Scientist: A lone arginine sits on a loop in an otherwise uncharged site, made mostly of strands. The target is the YadA-like C-terminal membrane anchor domain-containing protein of Burkholderia, a trimeric autotransporter adhesin.

Target sequence: MSFGNAATGLTRTLTNVSAGVAPTDAVNVQQLNDSLGSVRNQIEHDRRDANGGTASAVAIASLPQAPSPGTSVVAISGGSYAGQSAMAVGLSTYAGRWIFKASGSTNTRGTVAAGVGAGYAG

Starting minibinder, 67 residues: DLAEEMKKNGFNGGNEVMEFPSKEEMAKAARKVLDEMEEIAPSEKMKKAVRKMKKIMEKFIEAVLAS

The two are predicted to dock like this:
Amino acid sequence: MSFGNAATGLTRTLTNVSAGVAPTDAVNVQQLNDSLGSVRNQIEHDRRDANGGTASAVAIASLPQAPSPGTSVVAISGGSYAGQSAMAVGLSTYAGRWIFKASGSTNTRGTVAAGVGAGYAG
Amino acid sequence: DLAEEMKKNGFNGGNEVMEFPSKEEMAKAARKVLDEMEEIAPSEKMKKAVRKMKKIMEKFIEAVLAS
Repeated sequence: MSFGNAATGLTRTLTNVSAGVAPTDAVNVQQLNDSLGSVRNQIEHDRRDANGGTASAVAIASLPQAPSPGTSVVAISGGSYAGQSAMAVGLSTYAGRWIFKASGSTNTRGTVAAGVGAGYAG
Repeated sequence: DLAEEMKKNGFNGGNEVMEFPSKEEMAKAARKVLDEMEEIAPSEKMKKAVRKMKKIMEKFIEAVLAS
């Protein structure tokens, strides 16, 4: 059964369709537009959050660390990415041939990033 | 400029970072920096984020002091 004619290209609009509920119900245009709008808004929200996290990663990557054996350092840095800004703090210590570090960052999206690392100077 | 202000004031009552501090002096400086970051944060959203970061960084500081 067809609502039109494939040979002539005739089609028909199905109007006055209530919102579908059951799995076998049709959806109307309003339901589709609402769902697509919601997904679009979530994508944009997530993109901005990801940009904030990237700015934090840039800030953390910019932190100076303890430069020589026997030193300990507290450092600060900033970073930015795609309209978001971040600031970071790091602490590090250089013991023997090992460098250990820990860092944290916040950004204009209000999220937090943190990391730890260890290096061997050989 | 936070780094310059920290150097000017020292750890004995200010914000200055001492070169080559002990673990205890580093912990004191780190705590001061975190507190100042919260104070200078431009919005309540950023201040809340700094508070979350302070909790995480305090765990790292305590680990350093216990080593």

Colleague: All the structures and binding outcomes here are computed predictions, and none is an experimental measurement.

Scientist: The first step is p.Asn15His, in the binder's strand, where asparagine has no lasting contact with the target. What happens?

Colleague: The design ranks higher and becomes the baseline, the best so far, on which the next change is made. His15 rests against the target's Pro64 and Ser77, so its ring probably reaches surface that asparagine misses.

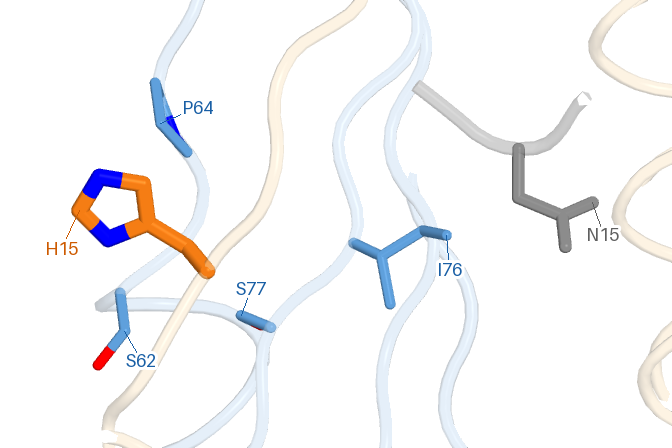
The change p.Asn15His, with the old side chain gray, the new one orange, and target Ser62, Pro64, Ile76 and Ser77 blue. Only one of the repeated predictions is pictured each time, with dashes for its possible hydrogen bonds; the description keeps to bonds found in a majority of the models.

Scientist: And p.Gly14Glu/p.His15Glu? It replaces that ring and the adjacent loop glycine, whose backbone hydrogen-bonds to target Gly78.

Colleague: The predicted effect is negative, so the baseline stays. The binder cannot be placed reliably. Two negative charges may suit this uncharged patch poorly, though neither change can be blamed alone.

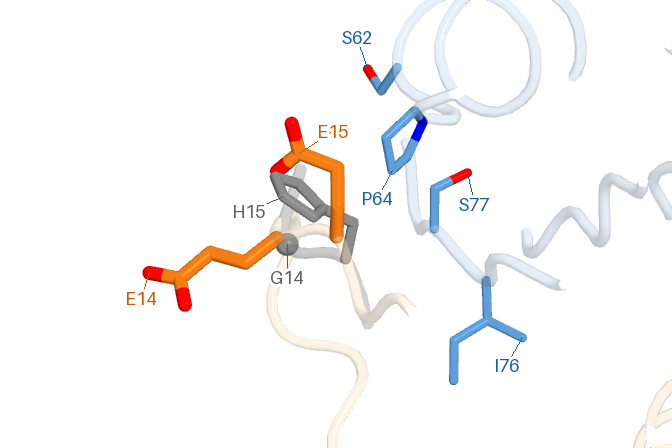
The pair p.Gly14Glu/p.His15Glu, with target Ser62, Pro64, Ile76 and Ser77.

Scientist: In the binder's third helix, Ala49 lies against target Thr106 and Gly110. What about p.Ala49Gly?

Colleague: It is predicted to be helpful and is kept. Glycine only grazes those residues and Val112, while binder Met46 gains target Met87 and Thr106. Removing the methyl may let the helix settle better.

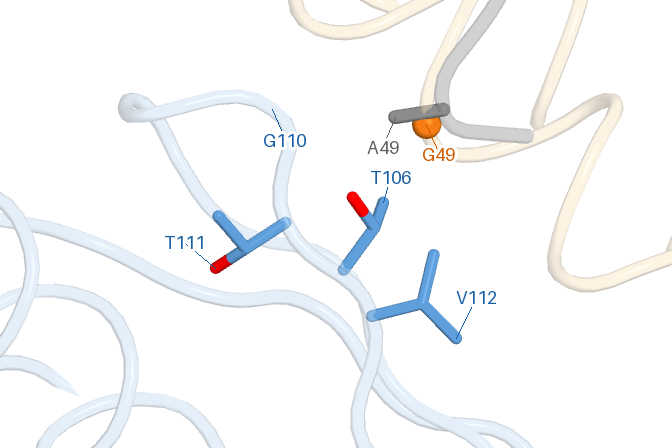
The change p.Ala49Gly beside target Thr106, Gly110 and Val112.

Scientist: Next is p.Gly14His/p.Met37Tyr. Gly14 has that backbone bond, and Met37, in the binder's second helix, touches target Met87 and Val89.

Colleague: This is a better predicted binder, and both changes carry forward. His14 keeps the bond. Tyr37 meets target Ile76, Met87 and Ala88, and hydrogen-bonds to Ala88's backbone. A ring with a polar tip plausibly suits this hydrophobic strand surface, but this step cannot divide the credit.

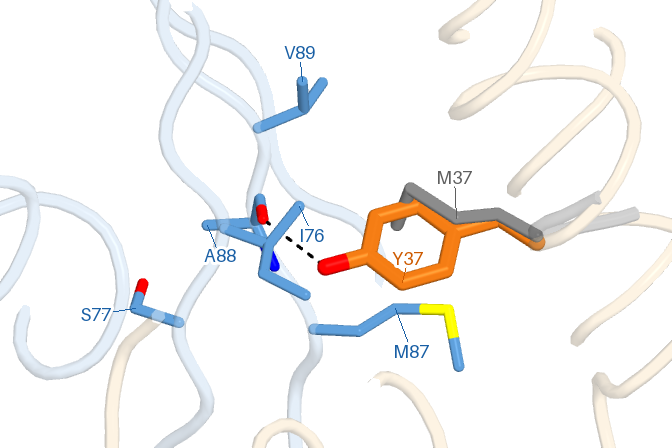
The change p.Met37Tyr among target Ile76, Met87, Ala88 and Val89.

Scientist: What of p.Lys45Arg/p.Lys52Arg, in the third helix? Lys45 touches target Gly110 and the like-charged Arg109, and Lys52 touches target Val112.

Colleague: The rank is essentially unchanged, and neither is kept. Arg52 hydrogen-bonds to Gly110's backbone, but Arg45 still puts positive charge beside Arg109, so any repulsion presumably remains.

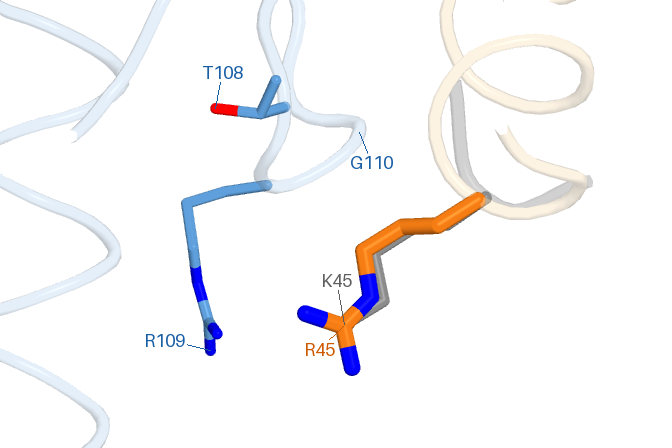
The change p.Lys45Arg near target Thr108, Arg109 and Gly110.

Scientist: How does p.Gly49Ala fare, where glycine skims target Thr106, Gly110 and Val112?

Colleague: It ranks lower, so glycine stays. Alanine presses on Thr106 and Gly110, and binder Tyr37 loses target Ile76 and Ala88, moving its hydrogen bond to Met87's backbone. The methyl seems to shift how the binder sits.

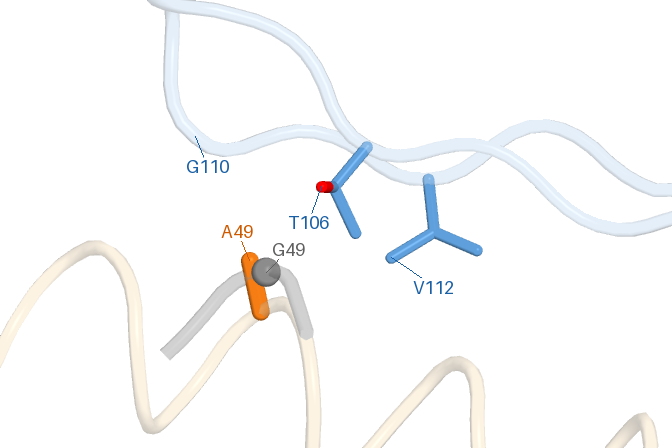
The change p.Gly49Ala facing target Thr106, Gly110 and Val112.

Scientist: Binder Val33, in the second helix, contacts target Ile76 and Val89. What does p.Val33Met do?

Colleague: It gives a poorer predicted binder and is dropped. Methionine holds Ile76 but loses Val89, suggesting that compact, branched valine fits this space better.

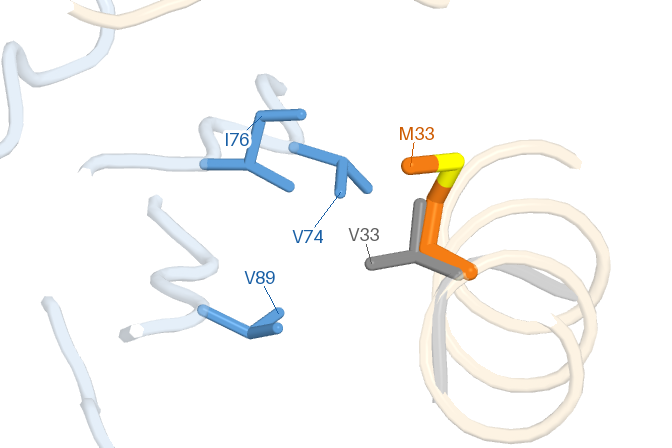
The change p.Val33Met with target Val74, Ile76 and Val89.

Scientist: And p.Gly49Ser, at the glycine that brushes target Thr106, Gly110 and Val112?

Colleague: That is expected to be a weaker binder than the baseline. Serine leans on Thr106 and Gly110, and binder Tyr37 again loses its bond to target Ala88. Even a small side chain apparently crowds this spot.

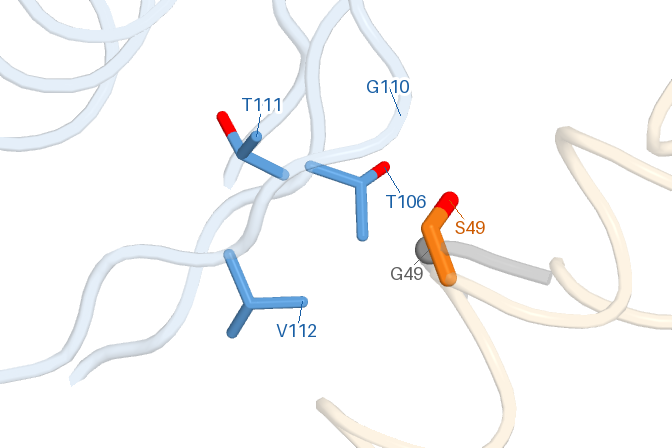
The change p.Gly49Ser next to target Thr106, Gly110 and Val112.

Scientist: In the third helix, binder Phe60 covers target Ala102, Ala114 and Val116. What comes of p.Phe60Tyr?

Colleague: It is predicted to be harmless but no better, so phenylalanine remains. Tyrosine keeps Ala102 and Val116, though not Ala114, and its hydroxyl appears to add nothing.

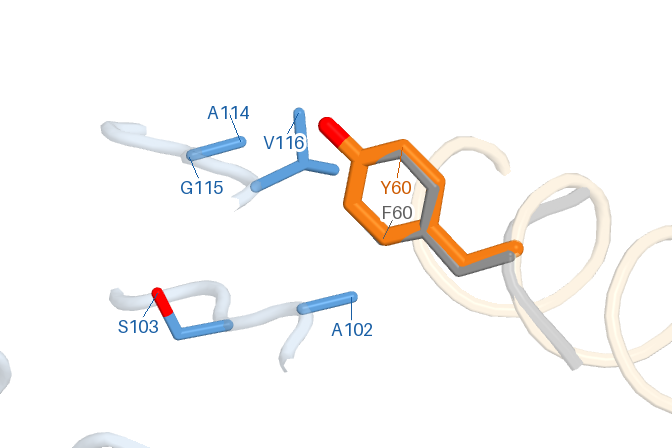
The change p.Phe60Tyr over target Ala102, Ala114 and Val116.

Scientist: Then p.Ala30Pro, where the second helix lightly touches target Val74 and Leu91?

Colleague: It ranks far lower and is discarded. No reliable binding arrangement emerges. Proline lacks the backbone hydrogen that helical bonding needs, so it probably distorts the helix.

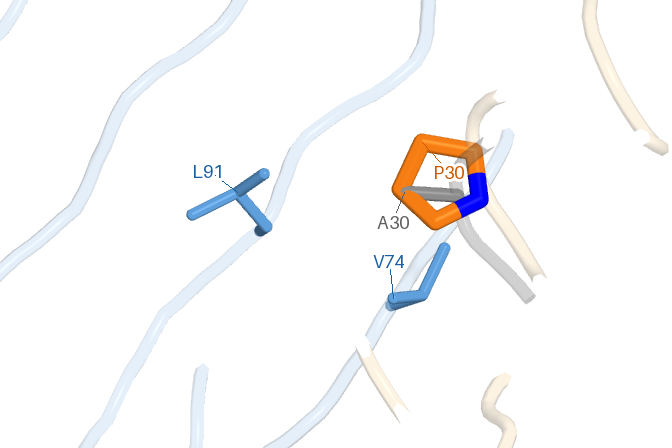
The change p.Ala30Pro near target Val74 and Leu91.

Scientist: What about p.Ala3Leu/p.Phe11Ile/p.Val17Ala? Ala3, in the first helix, has no stable contact. Phe11, in a loop, grazes target Met87, and Val17, in the strand, touches target Pro64 and Val73.

Colleague: The predicted effect is positive, and all three join the baseline. Leu3 reaches target Ile76, Ile11 has no lasting partner, and Ala17 meets target Pro64 and Ala75. Binder Met6 also gains Ala75. Hydrophobic contact from the first helix may explain the gain, but no change is isolated.

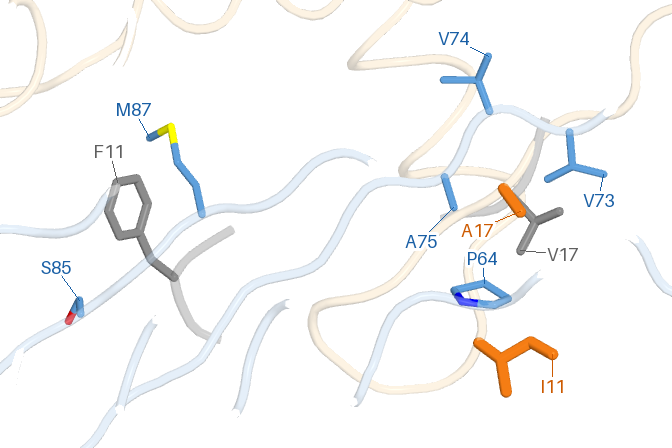
The changes p.Phe11Ile/p.Val17Ala with target Pro64, Val73, Ala75 and Met87.

Scientist: Binder His14 now only brushes target Ser77 and Gly78. What follows from p.His14Gly?

Colleague: The design ranks lower, so histidine stays. Glycine regains the backbone bond to Gly78, so the contacts don't explain the result.

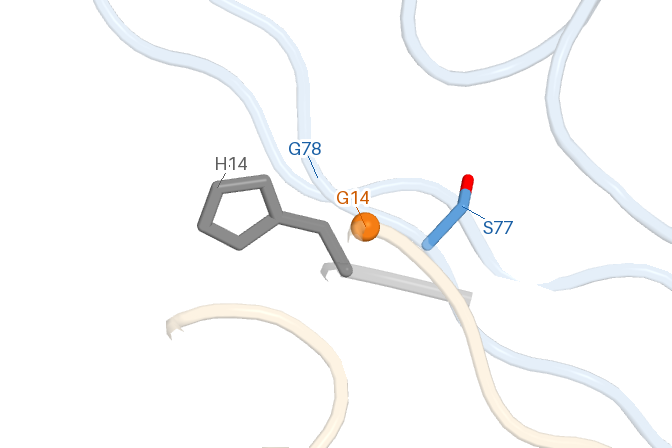
The change p.His14Gly beside target Ser77 and Gly78.

Scientist: Consider p.Phe20Thr/p.Met26Val/p.Val64Trp. In the strand, Phe20 pairs its backbone with target Ser72 and touches Val74. In the second helix, Met26 spans target Ser72, Val73, Val74 and Leu91. In the third, Val64 just reaches that leucine.

Colleague: This is a much poorer predicted binder and is set aside. Thr20 merely grazes target Gly70, Val26 keeps only Ser72, and Trp64 rests on Leu91. Lost strand pairing and hydrophobic cover probably outweigh that new contact, though the individual effects are unknown.

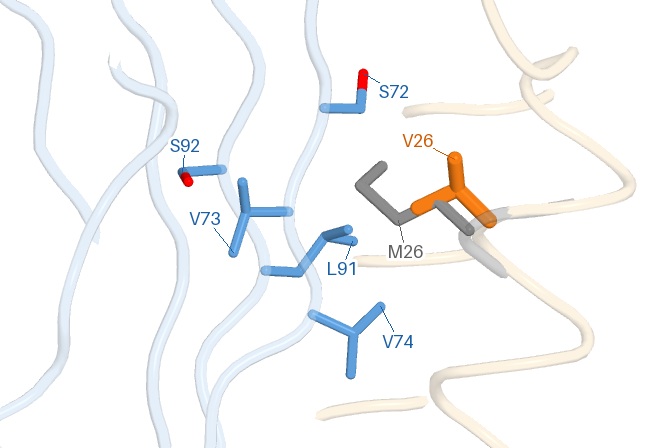
The change p.Met26Val among target Ser72, Val73, Val74 and Leu91.

Scientist: And p.Tyr37Met alone? Tyrosine lies on target Ile76, Met87 and Ala88, bonding to Ala88's backbone.

Colleague: It is predicted to be very harmful, so tyrosine remains. Methionine touches Ile76, Met87 and Val89 but loses Ala88 and the hydrogen bond. This points to a substantial role for tyrosine's ring, its hydroxyl or both.

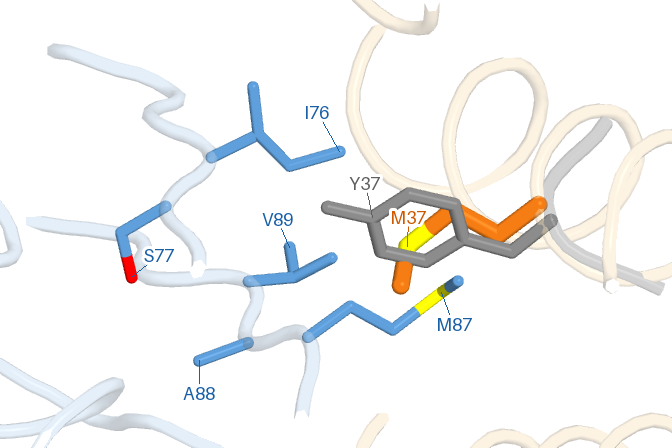
The change p.Tyr37Met with target Ile76, Met87, Ala88 and Val89.

Scientist: What about p.Gly13Asn/p.Tyr37Met, replacing the same tyrosine and a loop glycine with no regular target contact?

Colleague: It ranks far below the baseline. Asn13 finds no partner either, and Met37 touches only target Met87 and Val89. Losing tyrosine is the likely cause, given the previous step.

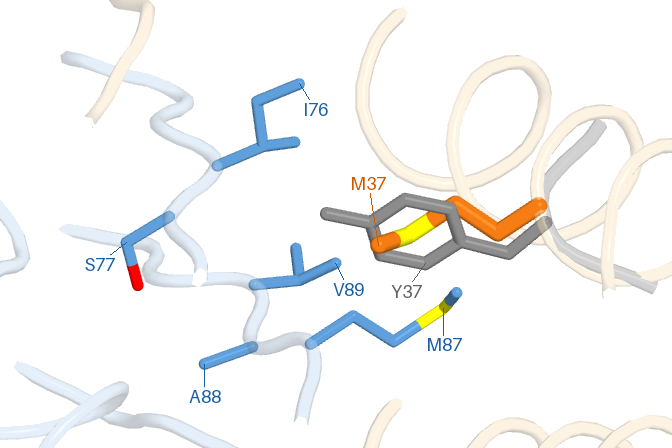
The change p.Tyr37Met facing target Ile76, Met87, Ala88 and Val89.

Scientist: How about p.Tyr37Met/p.Lys45Arg, at the tyrosine bonded to target Ala88 and the lysine beside target Arg109?

Colleague: The predicted effect is negative, and the baseline holds. Met37 again meets only target Met87 and Val89, while Arg45 stays near the like charge. The contacts leave unclear why the drop is smaller than with p.Tyr37Met alone.

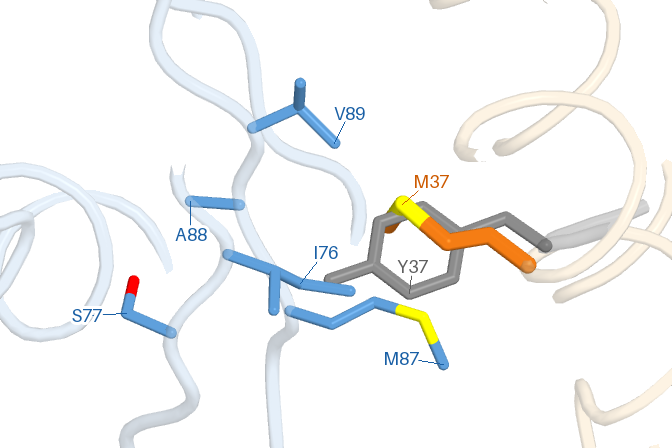
The change p.Tyr37Met alongside target Ile76, Met87, Ala88 and Val89.

Scientist: And p.Tyr37Trp/p.Phe60Ile? Tyr37 covers target Ile76, Met87 and Ala88, and Phe60 covers target Ala102, Ala114 and Val116.

Colleague: It is expected to be a much weaker binder and is not kept. Tryptophan retains tyrosine's neighbours and adds Val89, but lacks the hydrogen bond. Isoleucine keeps only Ala102. Either loss could be responsible.

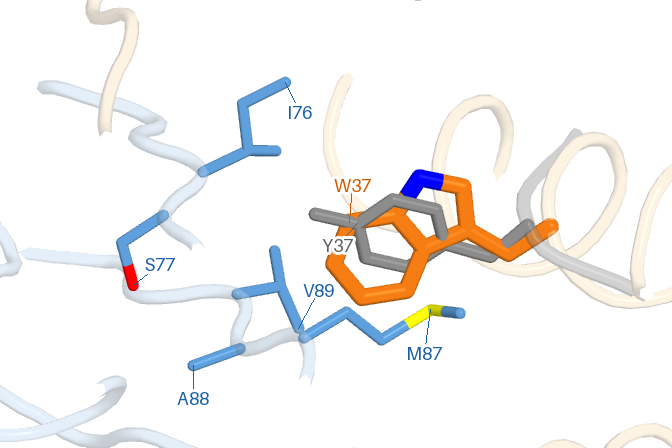
The change p.Tyr37Trp against target Ile76, Met87, Ala88 and Val89.

Scientist: Which design is best overall?

Colleague: The one carrying p.Ala3Leu/p.Phe11Ile/p.Gly14His/p.Asn15His/p.Val17Ala/p.Met37Tyr/p.Ala49Gly. It ranks far higher than the start, and its interface is predicted with confidence.

Its sequence: DLLEEMKKNGINGHHEAMEFPSKEEMAKAARKVLDEYEEIAPSEKMKKGVRKMKKIMEKFIEAVLAS

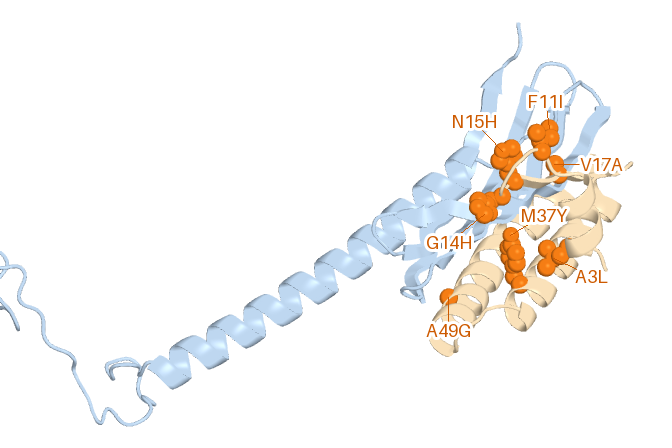
The whole final complex, with the target pale blue, the binder pale orange, and side chains that differ from the start as orange spheres.

Scientist: So what does this target want from a binder?

Colleague: The predictions favor strand pairing surrounded by hydrophobic cover. The backbones of binder Glu16, Met18 and Phe20 pair with target Ile76, Val74 and Ser72. Binder Leu3, Met6, Met26, Met46, Met53 and Met57 spread over the target's surface, although their separate contributions are untested.

In the binder, the clearest preferences are tyrosine at 37, which offers both a ring and a hydrogen bond, and glycine at 49, where room seems scarce. Histidines at 14 and 15 and compact valine at 33 are also favored, and either phenylalanine or tyrosine serves at 60.

The predictions disfavor proline at helical position 30, paired glutamates at 14 and 15, methionine at 33 or 37, and even small side chains at 49. The combinations that shrink positions 20 and 26, or 60, also fare badly, so large hydrophobic side chains are the safer choice there.